A helical minibinder for an actinomycete polyketide cyclase family protein

A tryptophan, set beside an arginine in a loop, marks this site on an Actinomycetes polyketide cyclase/dehydrase/lipid transport protein. All structures and binding effects described here are predicted by computation, not measured in a laboratory.

Target: MSLYALQPSYLEDIPAMRHHLRTERRVNASAARAFDILATGEGQREWAHGYRSTTWYGTMPYGSATVRDIHLRWITVRERFLAWEPGRRFSFSADAMSIPLARRMIEDIIFVPLDENRCVLRWQVHLDTAAMLRPVQERIVSKTFAPMFDRFAAGLASYAESAVAQRKS

Starting binder: ELTKDHLIEIIKALLDMFFGSSEAAKRILKMSNDELAKFIKDSGYSSALDFLDALLDEFDDEFDDD

Folding the sequences together gives this model.
């Protein structure tokens, strides 16, 4: 499967991007736990809508500059990590896609501890749409990208909380 | 180098993302790019972008729950 290259991006590029999405959720699991679920890929078939598999490039340990392909039902995205800060920040640039939905995109995921057993998950996405989508770009972002990332955040939160609920039962 | 075929592929990806379990969407997703382009024209849209614009009116903020 061939991928279309996007513009590789860095955290300092975020203010220049046109679209900024943010979803925030309280999670009844620690910031460290929520980060570990994302970092290890634990349960992605269960919580990540459309998820099929991940291809990691390079060797463990993974971190900043690591590259992976996320294979979803409708798209493959090649991601290069920009931040890998356990329990705090998990950020990457989308450097290639199988369907060229965007010209550039960064996901910047922040975990804010409330206490040792709870956190706020802040899932942020910054992007420019593909040029051919410019006439409908605001509607694409609001009606497709935003709900999709809301669903990923909700899935992660539910999955993290289910492990805690199982322990109490 | 993006082409008209890329816009058709984008339409398919968005349909799959949101309406993948819908019988109407499943029929559209099985079409070739040429078949979908013809379907869009036969349905009275002047372009694939106009079709996408109309389709976005049908999207809600929830994904298709299978």
């Amino acid at each position: 499967m061939s991928l279309y290259a996007l513009q590789p991006s860095y955290l300092e590029d975020i203010p220049a991007m046109r679209h900024h999405l943010r979803t925030e959720r309280r999670v009844n699991a620690s910031a460290a736990r929520a980060f570990d679920i994302l970092a290890t890929g634990e349960g992605q078939r269960e919580w990540a809508h459309g998820y099929r598999s991940t291809t990691w490039y390079g060797t463990m340990p993974y971190g900043s500059a690591t590259v992976r392909d996320i294979h979803l039902r409708w798209i493959t995205v090649r991601e290069r990590f920009l931040a890998w800060e356990p329990g705090r920040r998990f950020s990457f640039s989308a450097d290639a896609m199988s369907i060229p939905l965007a010209r550039r995109m960064i996901e910047d995921i922040i975990f804010v501890p409330l206490d040792e057993n709870r956190c706020v998950l802040r899932w942020q996405v910054h992007l420019d749409t593909a040029a051919m989508l410019r006439p409908v770009q605001e509607r694409i972002v609001s009606k497709t990208f935003a709900p999709m990332f809301d669903r990923f955040a909700a899935g992660l939160a539910s999955y993290a909380e289910s492990a805690v609920a199982q322990r109490k039962s | 180098e993006l082409t008209k075929d890329h816009l058709i592929e984008i339409i398919k990806a968005l349909l799959d993302m949101f309406f993948g379990s819908s019988e109407a969407a499943k029929r559209i997703l099985k079409m070739s790019n040429d078949e979908l382009a013809k379907f869009i024209k036969d349905s009275g849209y002047s372009s694939a972008l106009d079709f996408l614009d109309a389709l976005l009116d049908e999207f809600d903020d929830e994904f298709d729950d299978d």

The 66-residue binder lays helix 1 along the target's Trp74, Arg73 and a hydrophobic patch around Ile99. Helix 4 meets the target's Val136, Arg139 and Ile140. Each candidate is compared with the template, the best design so far. Mutations are always in the binder, and the residues they contact are the target's.

1. Histidine 6 to aspartate and methionine 17 to glutamine are tried together. His6 hydrogen-bonds to Tyr4 and rests on Pro100 and Met132, while Met17 lies against Trp74 and Met148. The pair is predicted to impair binding. No reliable pose emerges, so the cause is unclear, and the starting design remains the template.

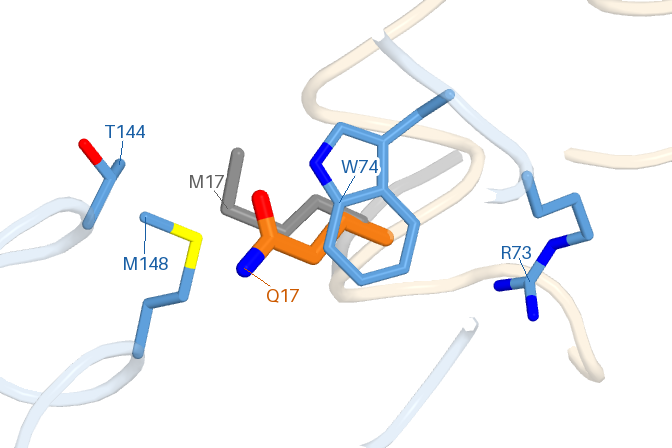
Methionine 17 to glutamine near target Trp74 and Met148, with the old side chain gray, the new one orange and target residues blue. Throughout, dashed lines are the polar contacts of just the one model drawn; the description keeps to bonds found in a majority of the models.

2. This candidate takes glutamate 9 to aspartate and leucine 14 to phenylalanine. Glu9 grazes Tyr4 and Ile99, and Leu14 sits on Thr144. Affinity is expected to stay about the same, and the template stands. Phe14 additionally reaches Leu101 and Ile140, but Asp9 brushes only Ile99, which the binder's Ala13 no longer touches. Gains and losses may cancel.

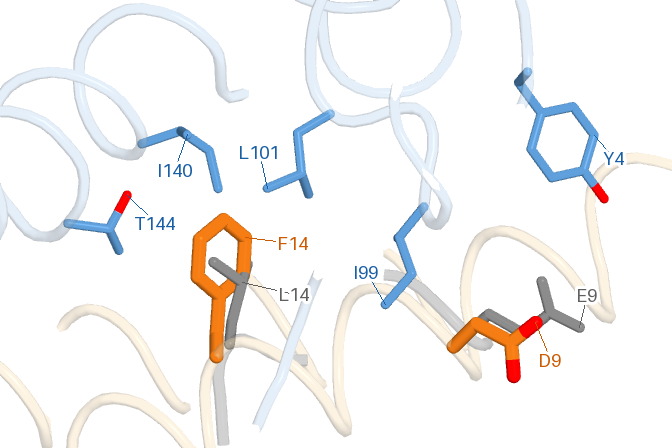
Leucine 14 to phenylalanine and glutamate 9 to aspartate, with target Tyr4, Ile99, Leu101, Ile140 and Thr144.

3. The mutations are leucine 2 to threonine, isoleucine 10 to valine, alanine 13 to serine and leucine 49 to aspartate. Leu2, Ile10 and Ala13 together cover Ile99, Pro100, Leu101, Met132 and Leu133, and Leu49 covers Pro135 and Val136. The set is expected to reduce affinity sharply and is dropped. It yields no dependable pose; polar groups probably suit these greasy surfaces poorly, though no single mutation can be blamed.

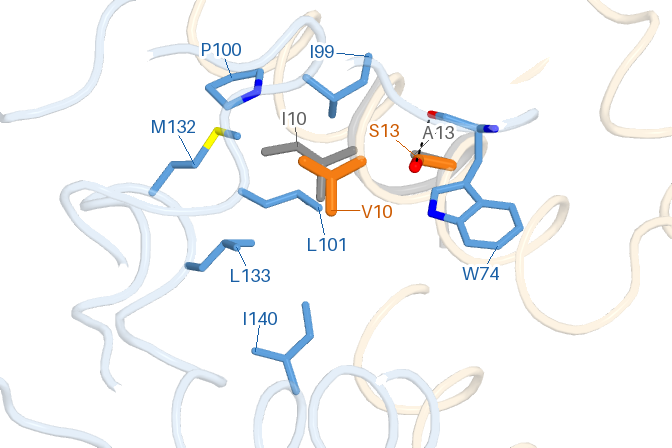
Isoleucine 10 to valine and alanine 13 to serine, with target residues including Ile99, Leu101 and Leu133.

4. Leucine 15 to tyrosine is paired with glycine 20 to proline, in the loop after helix 1. Neither original residue holds a steady target contact. This candidate is predicted to improve binding and becomes the template. Pro20 leans on Arg73, while Tyr15 makes no lasting contact. Proline may also stiffen the loop, but the two contributions cannot be separated.

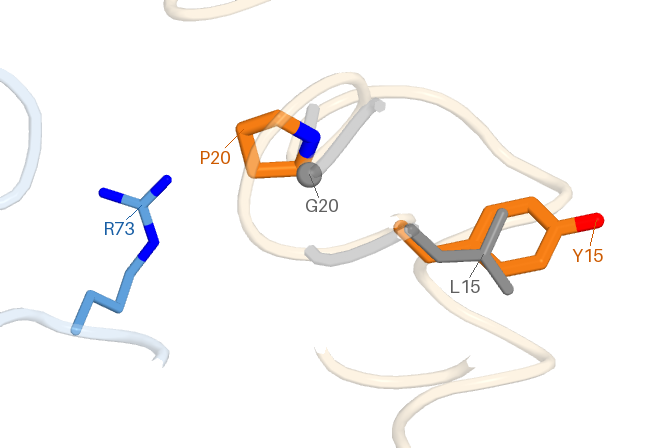
Glycine 20 to proline and leucine 15 to tyrosine, with target Arg73.

5. Leucine 2 to phenylalanine alters the start of helix 1, where Leu2 has no steady partner in this template. Predicted binding is essentially unchanged, and the mutation is left behind. The ring merely skims Tyr4, probably burying little surface.

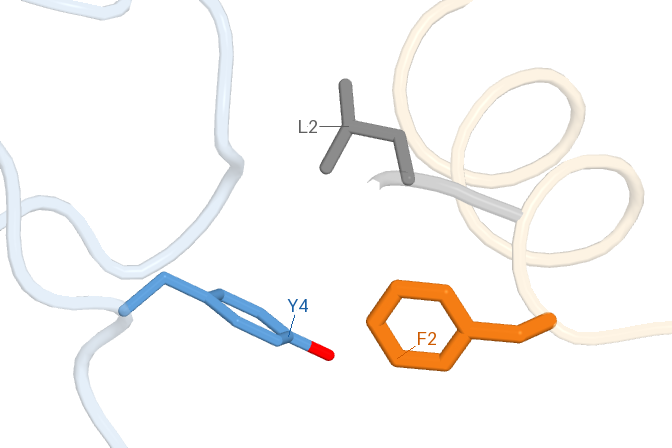
Leucine 2 to phenylalanine near target Tyr4, with the old binder laid onto the new pose.

6. Phenylalanine 18 to leucine replaces a ring lying on Thr144 and Pro147. Little change in affinity is expected, so Phe18 stays. Leu18 keeps Thr144 but loses Pro147, and the binder's Leu14 picks up Ile140. An aromatic ring seems dispensable here.

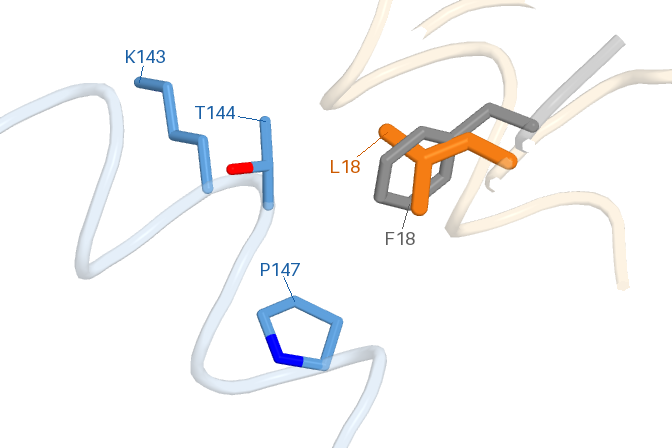
Phenylalanine 18 to leucine, with target Lys143, Thr144 and Pro147.

7. This candidate combines threonine 3 to alanine, histidine 6 to serine, methionine 17 to glutamine and phenylalanine 59 to isoleucine. Thr3 grazes Met132, and His6 touches Met132 and hydrogen-bonds to Tyr4. Met17 contacts Trp74 and Met148, with a backbone hydrogen bond to His49; Phe59 rests on Lys143 and Thr144. The combination is expected to enhance affinity, and all four enter the template. Gln17 keeps Trp74 and forms a backbone hydrogen bond with Arg73 instead. Ala3, Ser6 and Ile59 touch only lightly, and the binder's Phe18 and Phe63 leave Pro147. The new bond may help, but the thinner packing leaves the gain largely unexplained.

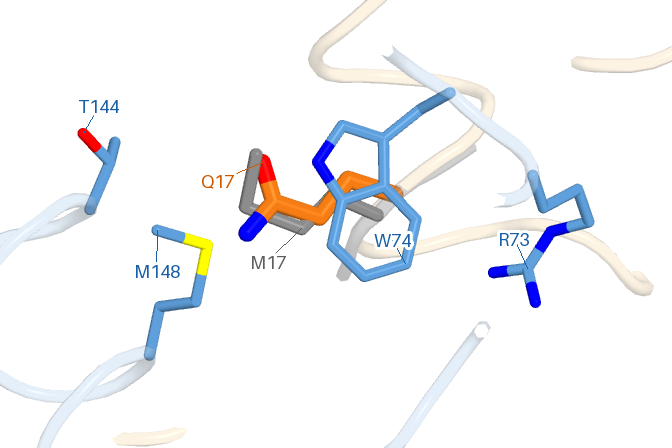
Methionine 17 to glutamine, with target Arg73, Trp74, Thr144 and Met148.

8. Next come alanine 3 to leucine, aspartate 16 to proline, aspartate 53 to serine and aspartate 60 to glutamate. Ala3 brushes Met132, and the aspartates form salt bridges with Arg73, Arg139 and Lys143, respectively. Together the mutations are predicted to impair binding severely, and none is kept. No convincing pose is found. Removing two charges that face arginines is a plausible cause, as is proline distorting helix 1.

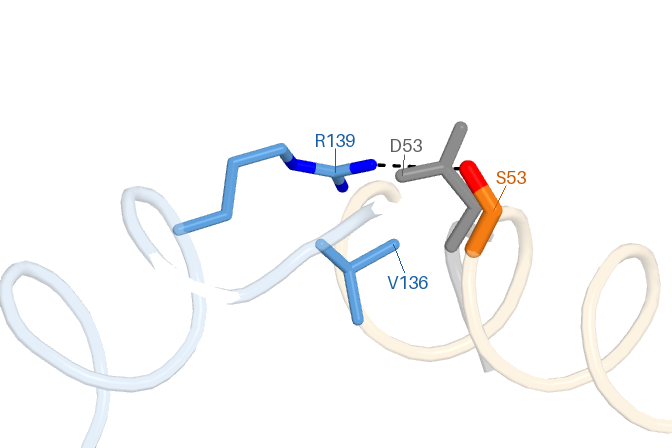
Aspartate 53 to serine, with target Val136 and Arg139.

9. The mutations are alanine 3 to threonine, aspartate 16 to glutamate, glutamine 17 to glutamate and leucine 56 to valine. Ala3 skims Met132, Asp16 and Gln17 both engage Arg73 and Trp74, and Leu56 spans Val136, Arg139 and Ile140. A large reduction in affinity is expected, and the template holds. Glu16 keeps the Arg73 salt bridge and Glu17 turns to His49 and Arg151, but both lose Trp74 and their backbone hydrogen bonds with Arg73. Val56 misses Val136, and the binder's Pro20 leaves Arg73. The new salt bridge to Arg151 apparently cannot offset these losses.

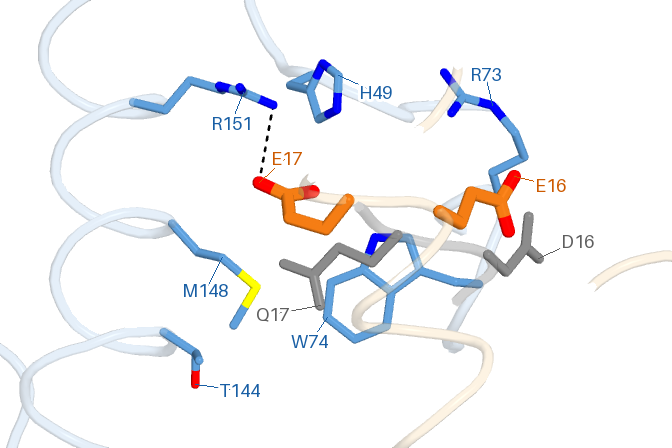
Glutamine 17 to glutamate and aspartate 16 to glutamate, with target His49, Arg73, Trp74 and Arg151.

10. Serine 6 to aspartate changes a residue that lightly touches Pro100 and Met132. The prediction is for similar binding, so Ser6 remains. Asp6 hydrogen-bonds to Tyr4 and packs on all three residues, perhaps paying for this by partly burying its charge. Asp6 and Gln17 also appear together in candidate 1, so their effect seems to depend on the surrounding sequence.

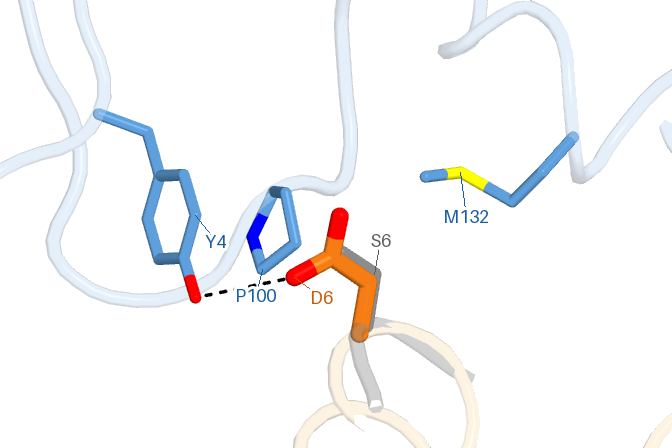
Serine 6 to aspartate, with target Tyr4, Pro100 and Met132.

11. Leucine 49 to tryptophan accompanies aspartate 57 to glutamine in helix 4. Leu49 sits on Pro135 and Val136, and Asp57 pairs with Arg139. These mutations are expected to reduce affinity greatly and are discarded. The binder finds no trustworthy pose. The bulky indole may not fit, and neutral glutamine cannot form the salt bridge; either could be responsible.

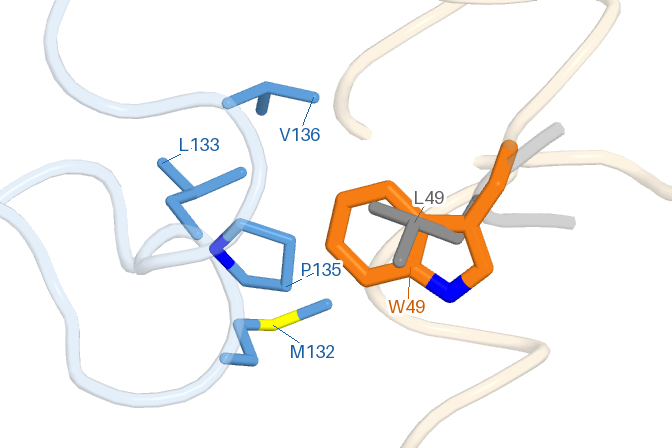
Leucine 49 to tryptophan, with target Met132, Leu133, Pro135 and Val136.

12. Alanine 24 to lysine falls in helix 2, where Ala24 makes no steady target contact. It is predicted to improve binding and joins the template. Lys24 has no steady partner either, so the contacts do not explain the gain. An effect on the binder's own fold or charge is possible.

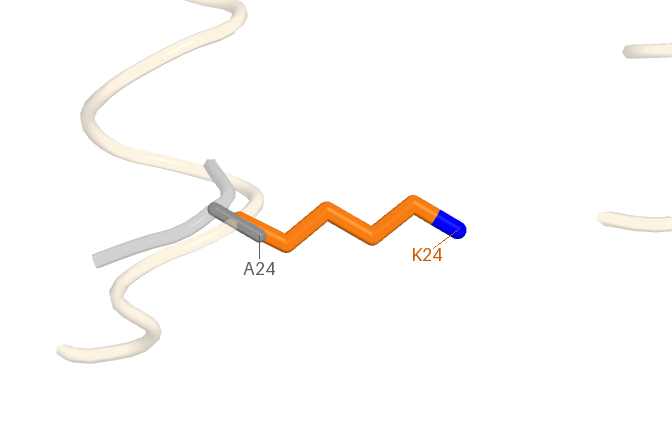
Alanine 24 to lysine, with no target residue close enough to be drawn.

13. Isoleucine 10 to valine trims a side chain nestled among Ile99, Pro100, Leu101 and Leu133. Expected affinity hardly moves, and Ile10 is retained. Val10 keeps only Leu101, yet the patch seems to tolerate a smaller hydrophobic residue. This mutation alone is therefore unlikely to explain candidate 3.

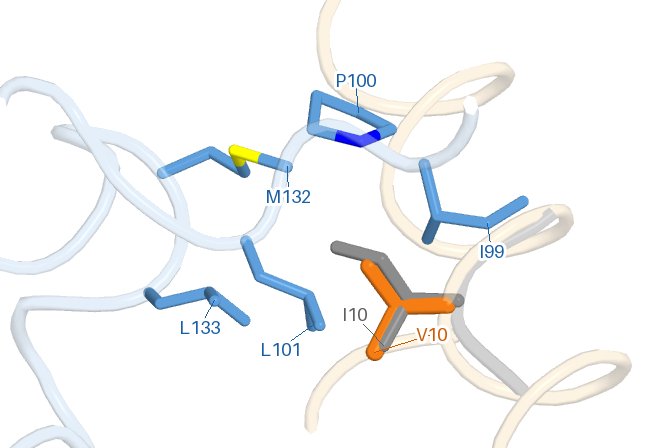
Isoleucine 10 to valine, with target Ile99, Pro100, Leu101, Met132 and Leu133.

14. This candidate takes serine 6 to glutamine, glutamate 9 to aspartate, leucine 49 to valine and isoleucine 59 to phenylalanine. Ser6 grazes Tyr4, Pro100 and Met132, and Glu9 now hydrogen-bonds to Tyr4. Leu49 covers Pro135 and Val136, while Ile59 brushes Lys143 and Thr144. The group is predicted to impair binding and is set aside. Gln6 and Phe59 pack more closely, but Asp9 loses the hydrogen bond, Val49 loses Val136, and the binder's Asp60 stops packing on Lys143. The shorter side chains may cost more than the larger ones gain.

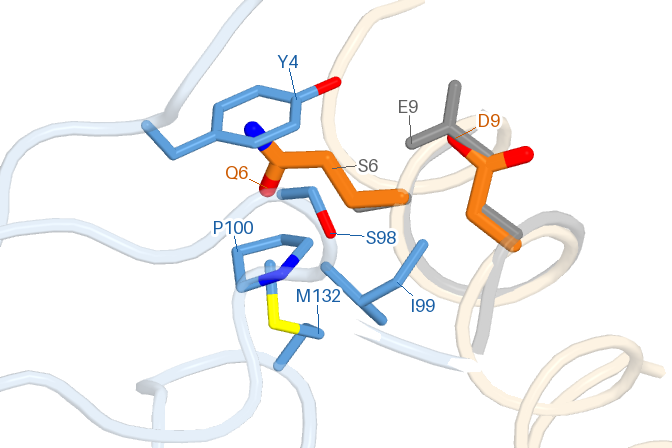
Serine 6 to glutamine and glutamate 9 to aspartate, with target Tyr4, Ile99, Pro100 and Met132.

15. Alanine 3 to threonine is combined with serine 6 to aspartate. Both originals skim Met132, and Ser6 also grazes Tyr4 and Pro100. The pair is expected to reduce affinity, leaving the template unchanged. Thr3 still only skims Met132, and Asp6 bonds to Tyr4 while the binder's Glu9 lets go. The acids may compete for that tyrosine, although Asp6 alone is neutral in the earlier template.

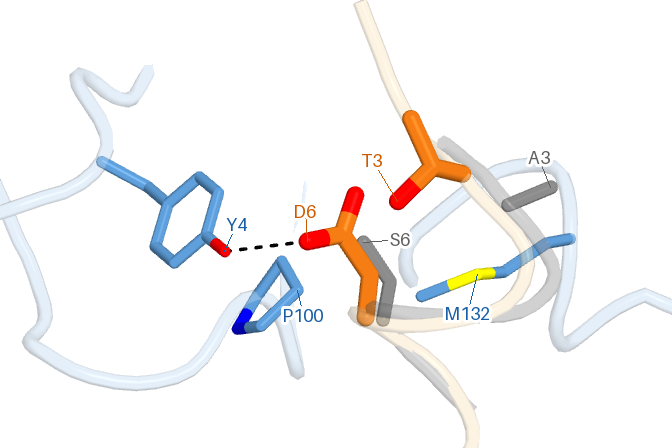
Serine 6 to aspartate and alanine 3 to threonine, with target Tyr4, Pro100 and Met132.

16. The mutations are aspartate 16 to alanine and proline 20 to serine. Asp16 forms a salt bridge with Arg73 and touches Trp74, and Pro20 leans on Arg73. Binding is predicted to be impaired, so neither is adopted. Ala16 retains Trp74 and a backbone hydrogen bond with Arg73, and Ser20 still touches that arginine. The missing salt bridge or a looser loop could account for the decline.

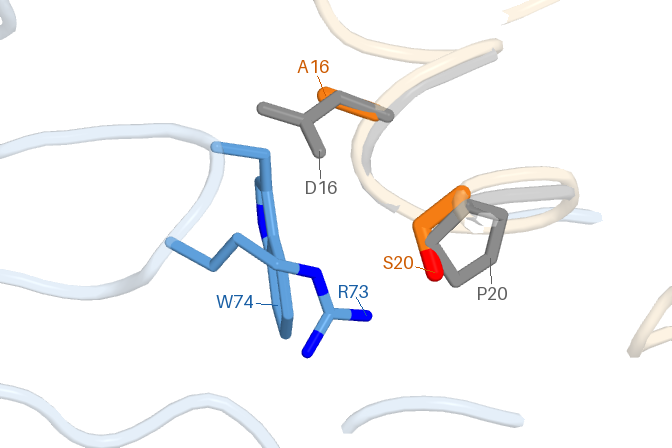
Aspartate 16 to alanine and proline 20 to serine, with target Arg73 and Trp74.

The best design is candidate 12, carrying Ala3, Ser6, Tyr15, Gln17, Pro20, Lys24 and Ile59. It has a confidently modelled interface and is predicted to bind far better than the start.

Final binder: ELAKDSLIEIIKALYDQFFPSSEKAKRILKMSNDELAKFIKDSGYSSALDFLDALLDEIDDEFDDD

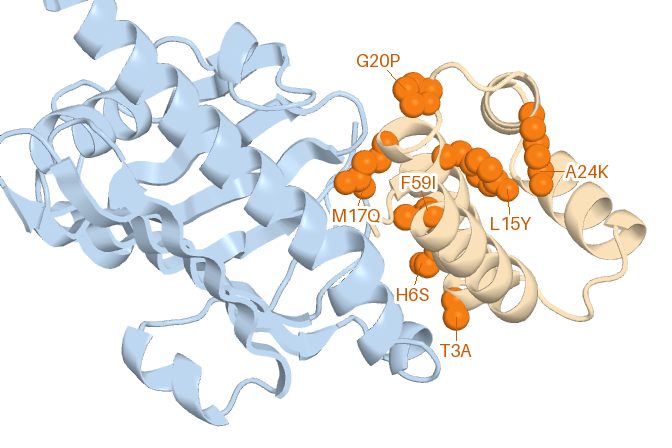
The final complex, with the target pale blue, the binder pale orange and side chains that differ from the start as orange spheres.

The predictions favor a hydrophobic center flanked by acids. In helix 1, binder Leu7, Ile10 and Ala13 cover the target's Ile99 and Met132 patch, and Leu14 and Phe18 meet Thr144; positions 10, 14 and 18 tolerate other hydrophobic sizes. In helix 4, leucines 49, 52 and 56 cover the target's Pro135, Val136 and Ile140.

Around the target's Arg73 and Trp74, the favored binder residues are Asp16, neutral Gln17 and Pro20. Binder Asp53 and Asp57 pair with Arg139, Asp60 with Lys143, and Glu9 with Tyr4. Lys24 helps without an evident contact.

The predictions disfavor removing the acids that face arginines, placing proline or glutamate at 16, charging position 17, and replacing Leu49 or shortening Leu56. These warnings come from grouped mutations, so each is tentative. Extra contacts at binder positions 2, 6 and 14 bring no predicted gain.